Client: How does a binder cover a site where aromatic side chains on beta strands lie beside loops rich in lysine and arginine? My target is the YcgL domain-containing protein DKT75_21625 from Pseudomonadota.

Its sequence is: MGNSVECHVYRSKFKKGMYIYLTKKDDFESIPEELRRRVGTLEFSFSFTLEESRKLMRYDTQEVIKQLQDSGFFLQMPPPETNFLDLNLHQSDGF

My starting three-helix minibinder is: MSIKERIERIIQKIRKVIRILRRFEKDLSDAMKSFVYRVADFVEEIEDKDGESEEEAKEDLSILMFYYDMLLIIIDDNPELKPYLKEVQ

A model of the two together, with the target as the first chain:
């Protein structure tokens, strides 16, 4: 069976473009406390199953699946307004 | 390709997918419909901007890329819409 994971997508009302995926709907306890503070109020958006074969423009799908399976959440962030280390250094995606 | 040109290109792709999703709106869950409308509103917000900074444009492009990924996922959840997706490519 191909590797896949259920994703329940939540939008941060605090930060435009910030979304969190949870493997269990409304299981906010799986999110580390300091991260919960950063994302603030979360609003449910929709659910889907993330298949291993799906290409994502900003992320390696297998890495996303692994984090969801290991931790129960995945943080989807926009690049920071100021120089954010990882996203600016990863500007290799020429899209 | 400049960031502005990349934004214009991805917006065109997003609009084609939104057109498909709105045409078959009855087949979408309320949650998926709400997301589609949110993306449409964001696209309009970007196109109404004037004098946007490079940092702001990078943030907008990143959000648009995420939205495009999610719209394609919504299409996959409604496989009868997949043949229409060729028009986006």
């Amino acid at each position: 069976m191909g590797n896949s994971v259920e994703c329940h997508v939540y939008r941060s009302k605090f930060k435009k473009g910030m979304y969190i995926y949870l493997t269990k709907k409304d299981d906010f306890e799986s999110i580390p406390e300091e991260l919960r503070r950063r994302v603030g109020t979360l609003e449910f958006s929709f659910s889907f199953t993330l298949e291993e074969s799906r290409k994502l423009m900003r992320y390696d799908t297998q890495e996303v699946i692994k984090q969801l399976q290991d931790s129960g959440f995945f943080l989807q962030m926009p690049p920071p307004e100021t120089n954010f280390l990882d996203l600016n250094l990863h500007q290799s995606d020429g899209f | 390709m400049s960031i502005k040109e990349r934004i214009e290109r991805i917006i065109q792709k997003i609009r084609k997918v939104i057109r498909i999703l709105r045409r078959f709106e009855k087949d979408l869950s309320d949650a998926m419909k709400s997301f589609v409308y949110r993306v449409a509103d964001f696209v309009e917000e970007i196109e109404d901007k004037d004098g946007e900074s490079e940092e702001e444009a990078k943030e907008d492009l990143s959000i648009l890329m995420f939205y495009y990924d999610m719209l394609l996922i919504i299409i996959d959840d409604n496989p009868e819409l997949k043949p229409y997706l060729k028009e986006v490519q």

Consultant: It has to shield the oily surface from water while accommodating the charges around it. Every structure and outcome here comes from prediction, and none from experiment. Each mutant is built on and compared with the template, meaning the best design so far.

Client: What does E59V+D69V do to the binder?

Consultant: It ranks far worse. In helix 3, binder E59 rests on target P78, while binder D69 lies against target L56 and M57 and hydrogen-bonds to the M57 backbone. The mutant has no reliable bound model. Valine cannot make that bond, a plausible cost, though either swap could be responsible.

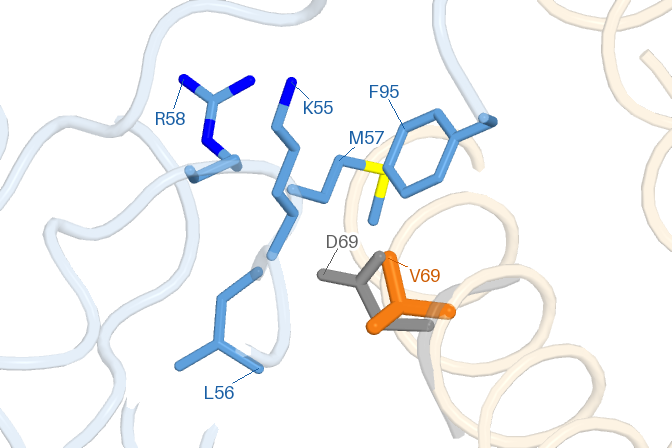
Binder swap D69V near target L56, M57 and R58, with the old side chain gray, the new one orange and target residues blue. In every panel, a dashed line is a polar contact in that particular model; the text follows the consensus of the predictions, so the two can differ.

Client: How about L72V+D77N?

Consultant: That ranks better and becomes the template. Before and after, binder position 72 only grazes target R54, and position 77 grazes target S47 and F48. The pair trims a side chain and removes a charge, but the contacts don't explain the gain.

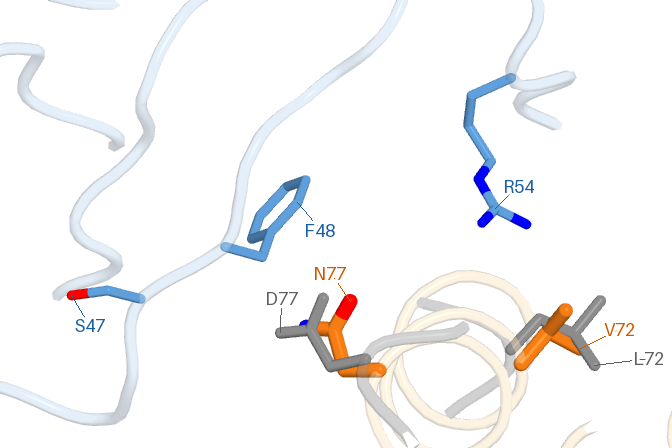
Binder swaps L72V+D77N with target S47, F48 and R54.

Client: And E59S+V72S?

Consultant: Binding is predicted to weaken greatly. In this template, binder E59 forms a salt bridge with target K15, whereas serine merely brushes target P79. Binder S62 and I63 also lose contact with target P78 and K16, respectively. Position 72 stays marginal, so I suspect E59S, without being able to separate the two.

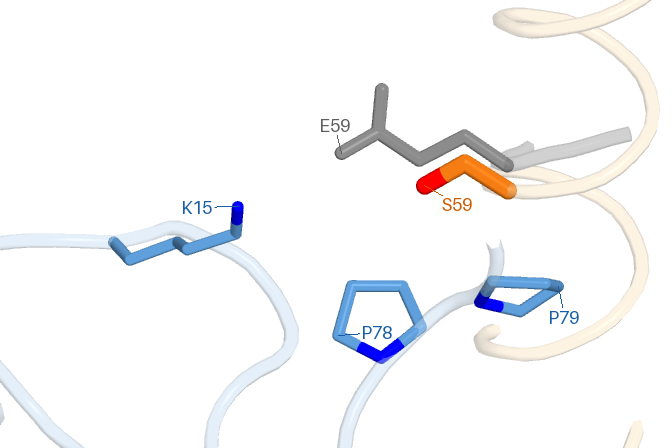
Binder swap E59S with target K15, P78 and P79.

Client: What happens with M65Y?

Consultant: It ranks about the same, so the template stays. Tyrosine lies against target M57 and R58 as methionine does, although binder I10 loses touch with M57. There seems to be room for a ring, with no net benefit.

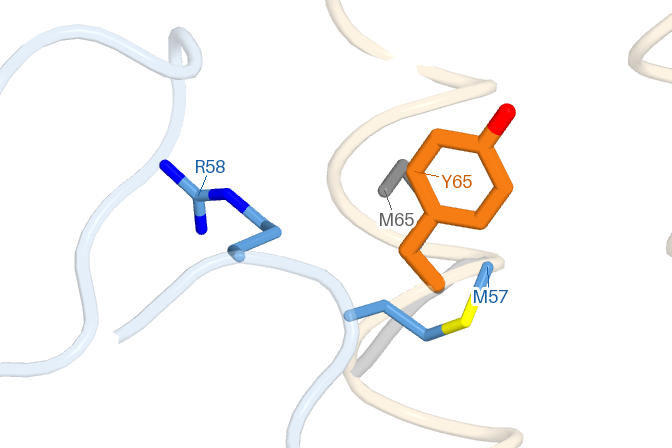
Binder swap M65Y beside target M57 and R58.

Client: What about D69E?

Consultant: This mutant ranks far worse. Aspartate fits against target L56 and M57 and bonds to the M57 backbone; with glutamate, the binder cannot be placed with confidence. The charge is unchanged, so the extra methylene probably spoils a close geometric fit.

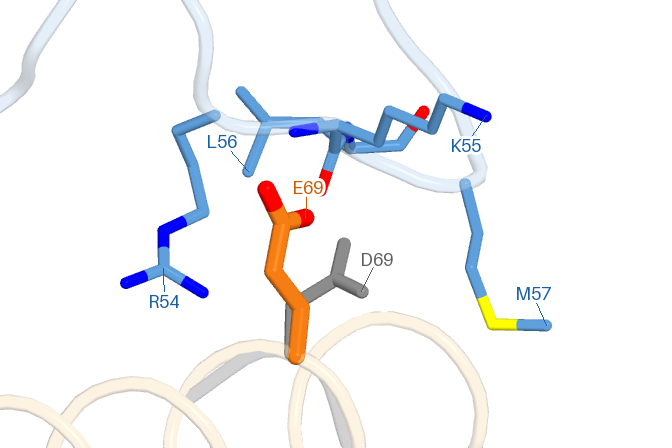
Binder swap D69E, overlaid on the template's pose, with target R54, K55, L56 and M57.

Client: How does F35Y fare?

Consultant: It is predicted to weaken binding sharply. Binder F35, in helix 2, sits on the target's strand residues Y19 and F46, and the mutant yields no dependable complex. The added hydroxyl may crowd this aromatic patch or be buried without a partner.

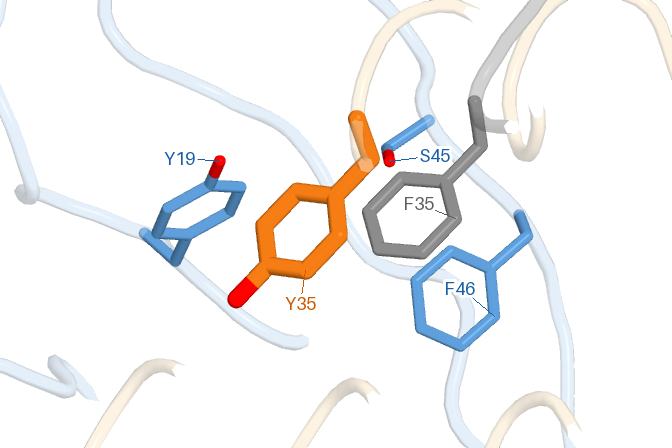
Binder swap F35Y with target Y19, S45 and F46.

Client: And V72W+D76K?

Consultant: The pair ranks far worse. Binder D76 makes a salt bridge with target R54, which binder V72 just reaches, and no convincing bound arrangement survives the swaps. Lysine could turn attraction into repulsion, and tryptophan's bulk may contribute too.

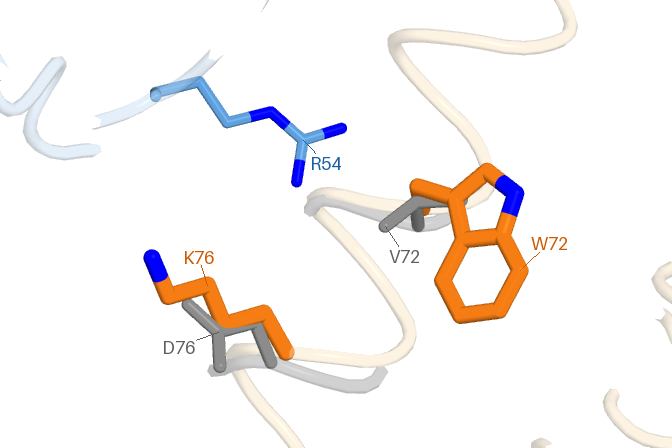
Binder swaps V72W+D76K beside target R54.

Client: What does R38Y give?

Consultant: A far worse ranking. Binder R38, in helix 2, lies against target R11 despite their like charges. Tyrosine keeps that contact and removes the repulsion, so the contacts leave this loss unexplained.

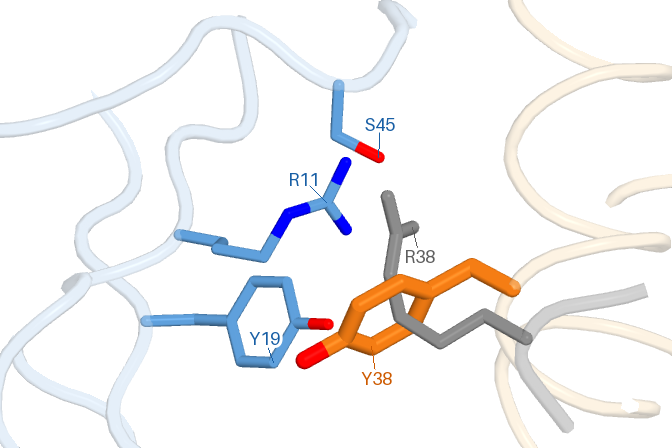
Binder swap R38Y with target R11, Y19 and S45.

Client: What about Q89E, at the binder's C-terminus?

Consultant: It is predicted to strengthen binding and joins the template. Glutamine has no lasting contact with the target, while glutamate forms a salt bridge with target R54. That arginine already pairs with binder D76, and its broad guanidinium group apparently accommodates a second acid.

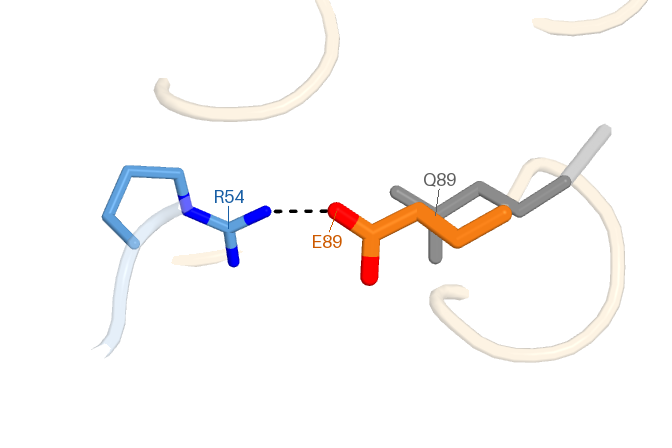
Binder swap Q89E beside target R54.

Client: And A31E+S62A?

Consultant: This mutant ranks better, and both swaps carry forward. Binder A31 touches target F46, and the longer glutamate reaches F44 as well. At binder position 62, alanine keeps serine's contacts with target R58 and P78. Elsewhere, binder R6 and K58 gain contact with target F95, and R6 hydrogen-bonds to the backbone of target G94. Wider coverage and one less hydroxyl to bury may both help, but neither swap is isolated.

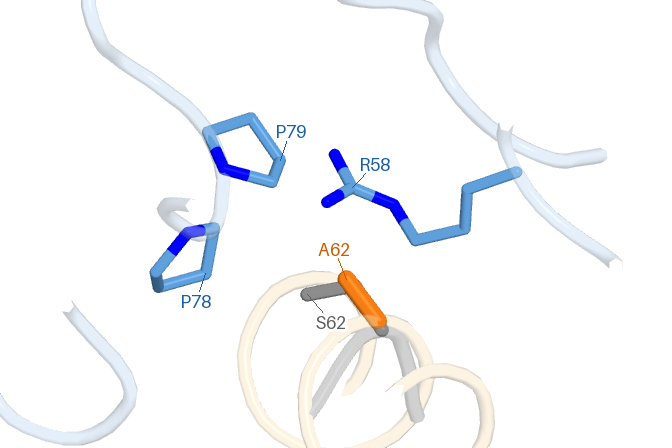
Binder swap S62A with target R58, P78 and P79.

Client: How does M32E compare?

Consultant: It ranks worse. Both side chains lie on target F46, but a carboxylate is probably a poorer neighbour for that ring than methionine. Contacts shift elsewhere too: binder N77 gains a bond to the backbone of target S47, while several contacts with target G94 and F95 disappear.

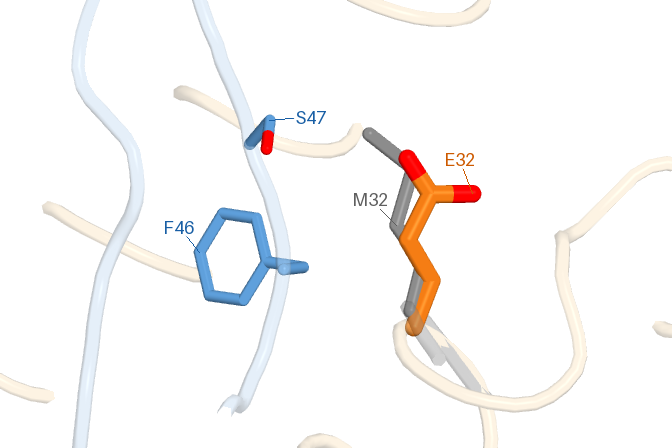
Binder swap M32E with target F46 and S47.

Client: What about D76M?

Consultant: Predicted binding weakens. Aspartate's salt bridge with target R54 gives way to a glancing contact, and binder R6 and K58 let go of the target's tail. Methionine brings no repelling charge, which suggests the acid itself is useful here.

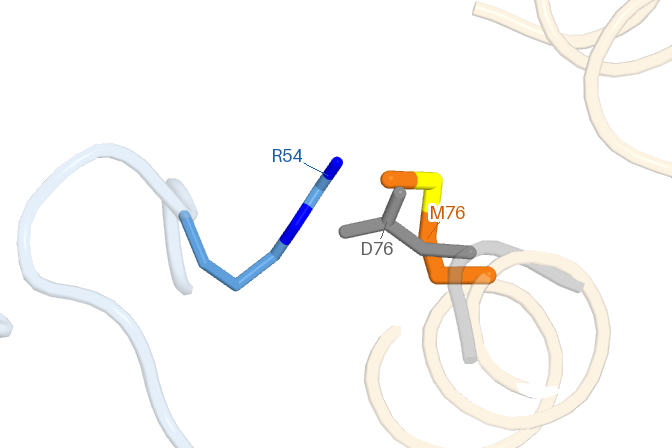
Binder swap D76M beside target R54.

Client: And A62W+D69K?

Consultant: That ranks far worse. Binder A62 nestles against target R58 and P78, and binder D69 holds the backbone of target M57; the mutant has no trustworthy placement. Tryptophan may be too large, and lysine cannot accept a hydrogen bond as aspartate does. Either might be enough.

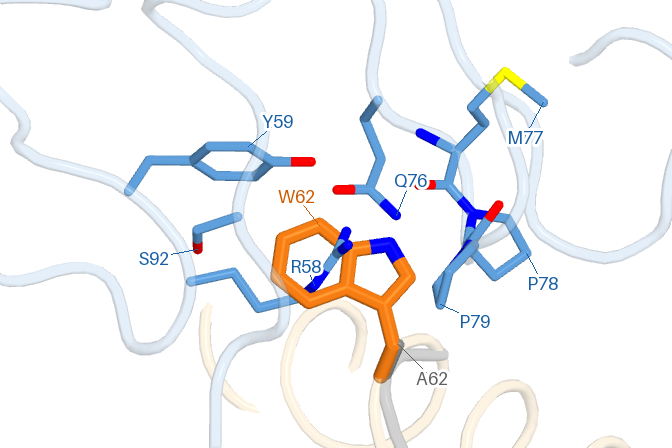
Binder swap A62W, overlaid on the template's pose, with target residues including R58, Q76, P78 and P79.

Client: What does R6Q do in helix 1?

Consultant: The ranking hardly moves, and the template keeps arginine. Binder R6 bonds to the backbone of target G94 and leans on F95, whereas glutamine finds no steady partner. Binder K58, L61 and M65 lose their contacts with that tail too, so it seems to contribute little.

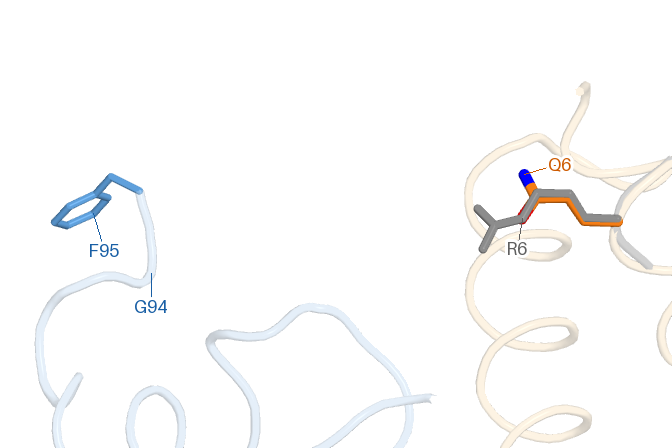
Binder swap R6Q with target G94 and F95.

Client: How about E59L+V72W?

Consultant: It is predicted to weaken binding substantially. Binder E59 now only skims target K15 and P78 to P80, and binder V72 skims target R54. Leucine settles on target K16, tryptophan presses on R54, and salt bridges appear elsewhere. However, binder F35 loses target Y19. The pair may shift the binder, gaining edge contacts at the expense of the aromatic centre.

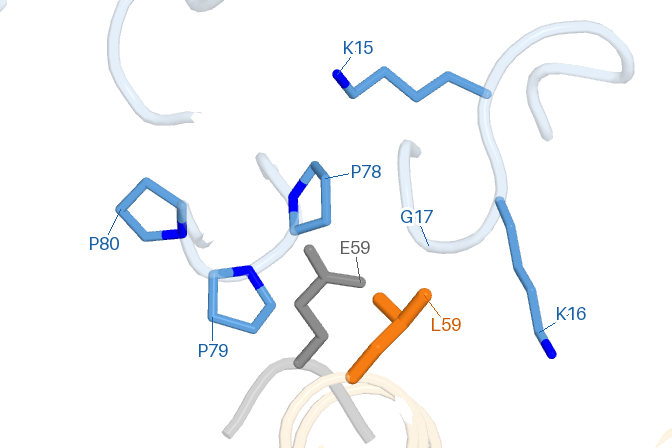
Binder swap E59L with target K15, K16, G17 and P78 to P80.

Client: And M65E?

Consultant: It ranks about level with the template, which is retained. Glutamate keeps methionine's contacts with target M57 and R58, while contacts with target G94 and F95 drop away. This again suggests a tolerant position and a dispensable hold on the tail.

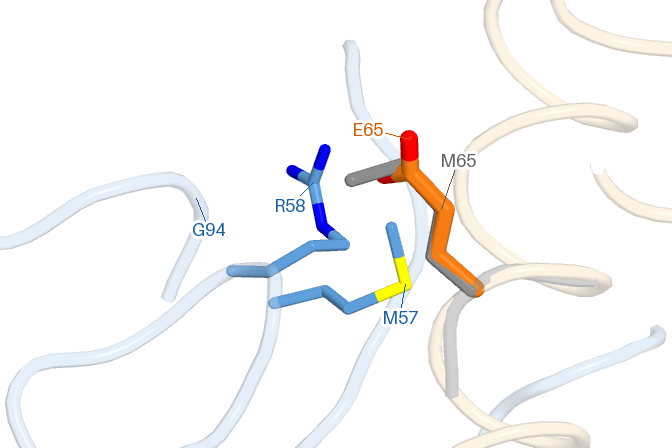
Binder swap M65E with target M57, R58 and G94.

Client: What about R38E+M65E?

Consultant: Together they rank worse. Binder E38 replaces the like-charge pairing with a salt bridge to target R11 and hydrogen-bonds to target Y19, while binder E65 bridges to target R58. Tail contacts are lost, as with M65E alone. Since that single swap is neutral, R38E is the likely cost, though its attractive-looking contacts don't show why.

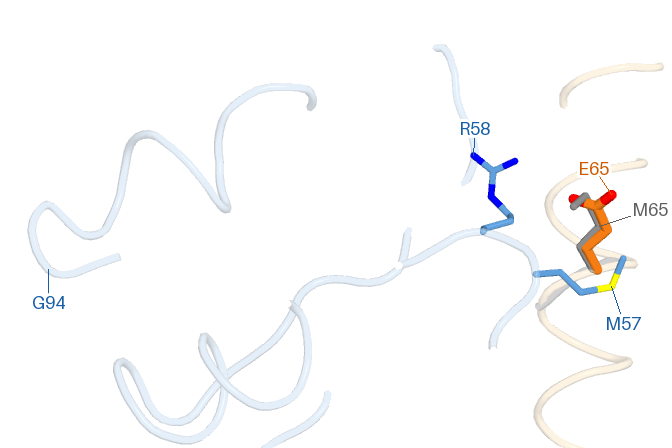
Binder swap M65E, from R38E+M65E, with target M57, R58 and G94.

Client: Which design is best overall?

Consultant: The one carrying A31E+S62A+L72V+D77N+Q89E. It ranks far better than the start, and its interface is predicted with confidence.

Its sequence is: MSIKERIERIIQKIRKVIRILRRFEKDLSDEMKSFVYRVADFVEEIEDKDGESEEEAKEDLAILMFYYDMLVIIIDNNPELKPYLKEVE

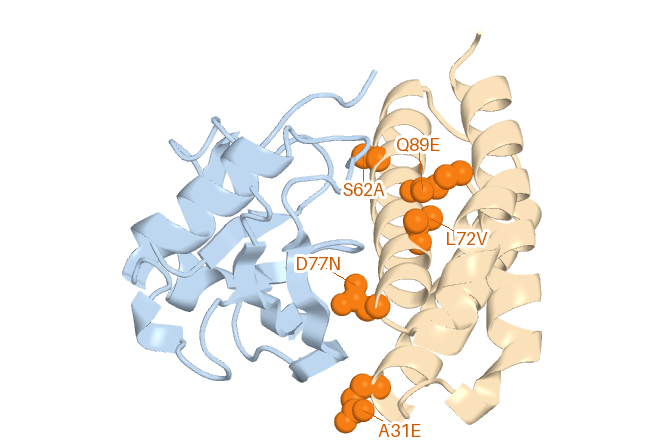
The final complex, with the target pale blue, the binder pale orange and the side chains of A31E+S62A+L72V+D77N+Q89E as orange spheres.

Client: So what does this target want from a binder?

Consultant: The predictions favor a hydrophobic centre over the target's strands. Binder F35 covers target Y19 and F46, and binder M32 adds to the cover on F46. Binder F66, Y67, M70, I73 and I74 complete the patch over target Y19, Y21, F46 and F48, although no swap tests them.

Around that centre, they favor a short aspartate at binder position 69 for the backbone of target M57, and acids at binder positions 76 and 89 for target R54. Binder E31 with a small A62 is favored as a pair, as is V72 with N77. Binder positions 6 and 65 tolerate the swaps tried.

They disfavor a hydroxyl on binder F35, an acid at 32, a longer side chain at 69 and loss of the acid at 76. Binder R38 is best kept despite its positive neighbour, and so is E59, though it is only ever changed alongside another residue. Above all, they favor preserving the aromatic centre and the backbone bond at 69, since extra salt bridges alone do not guarantee stronger predicted binding.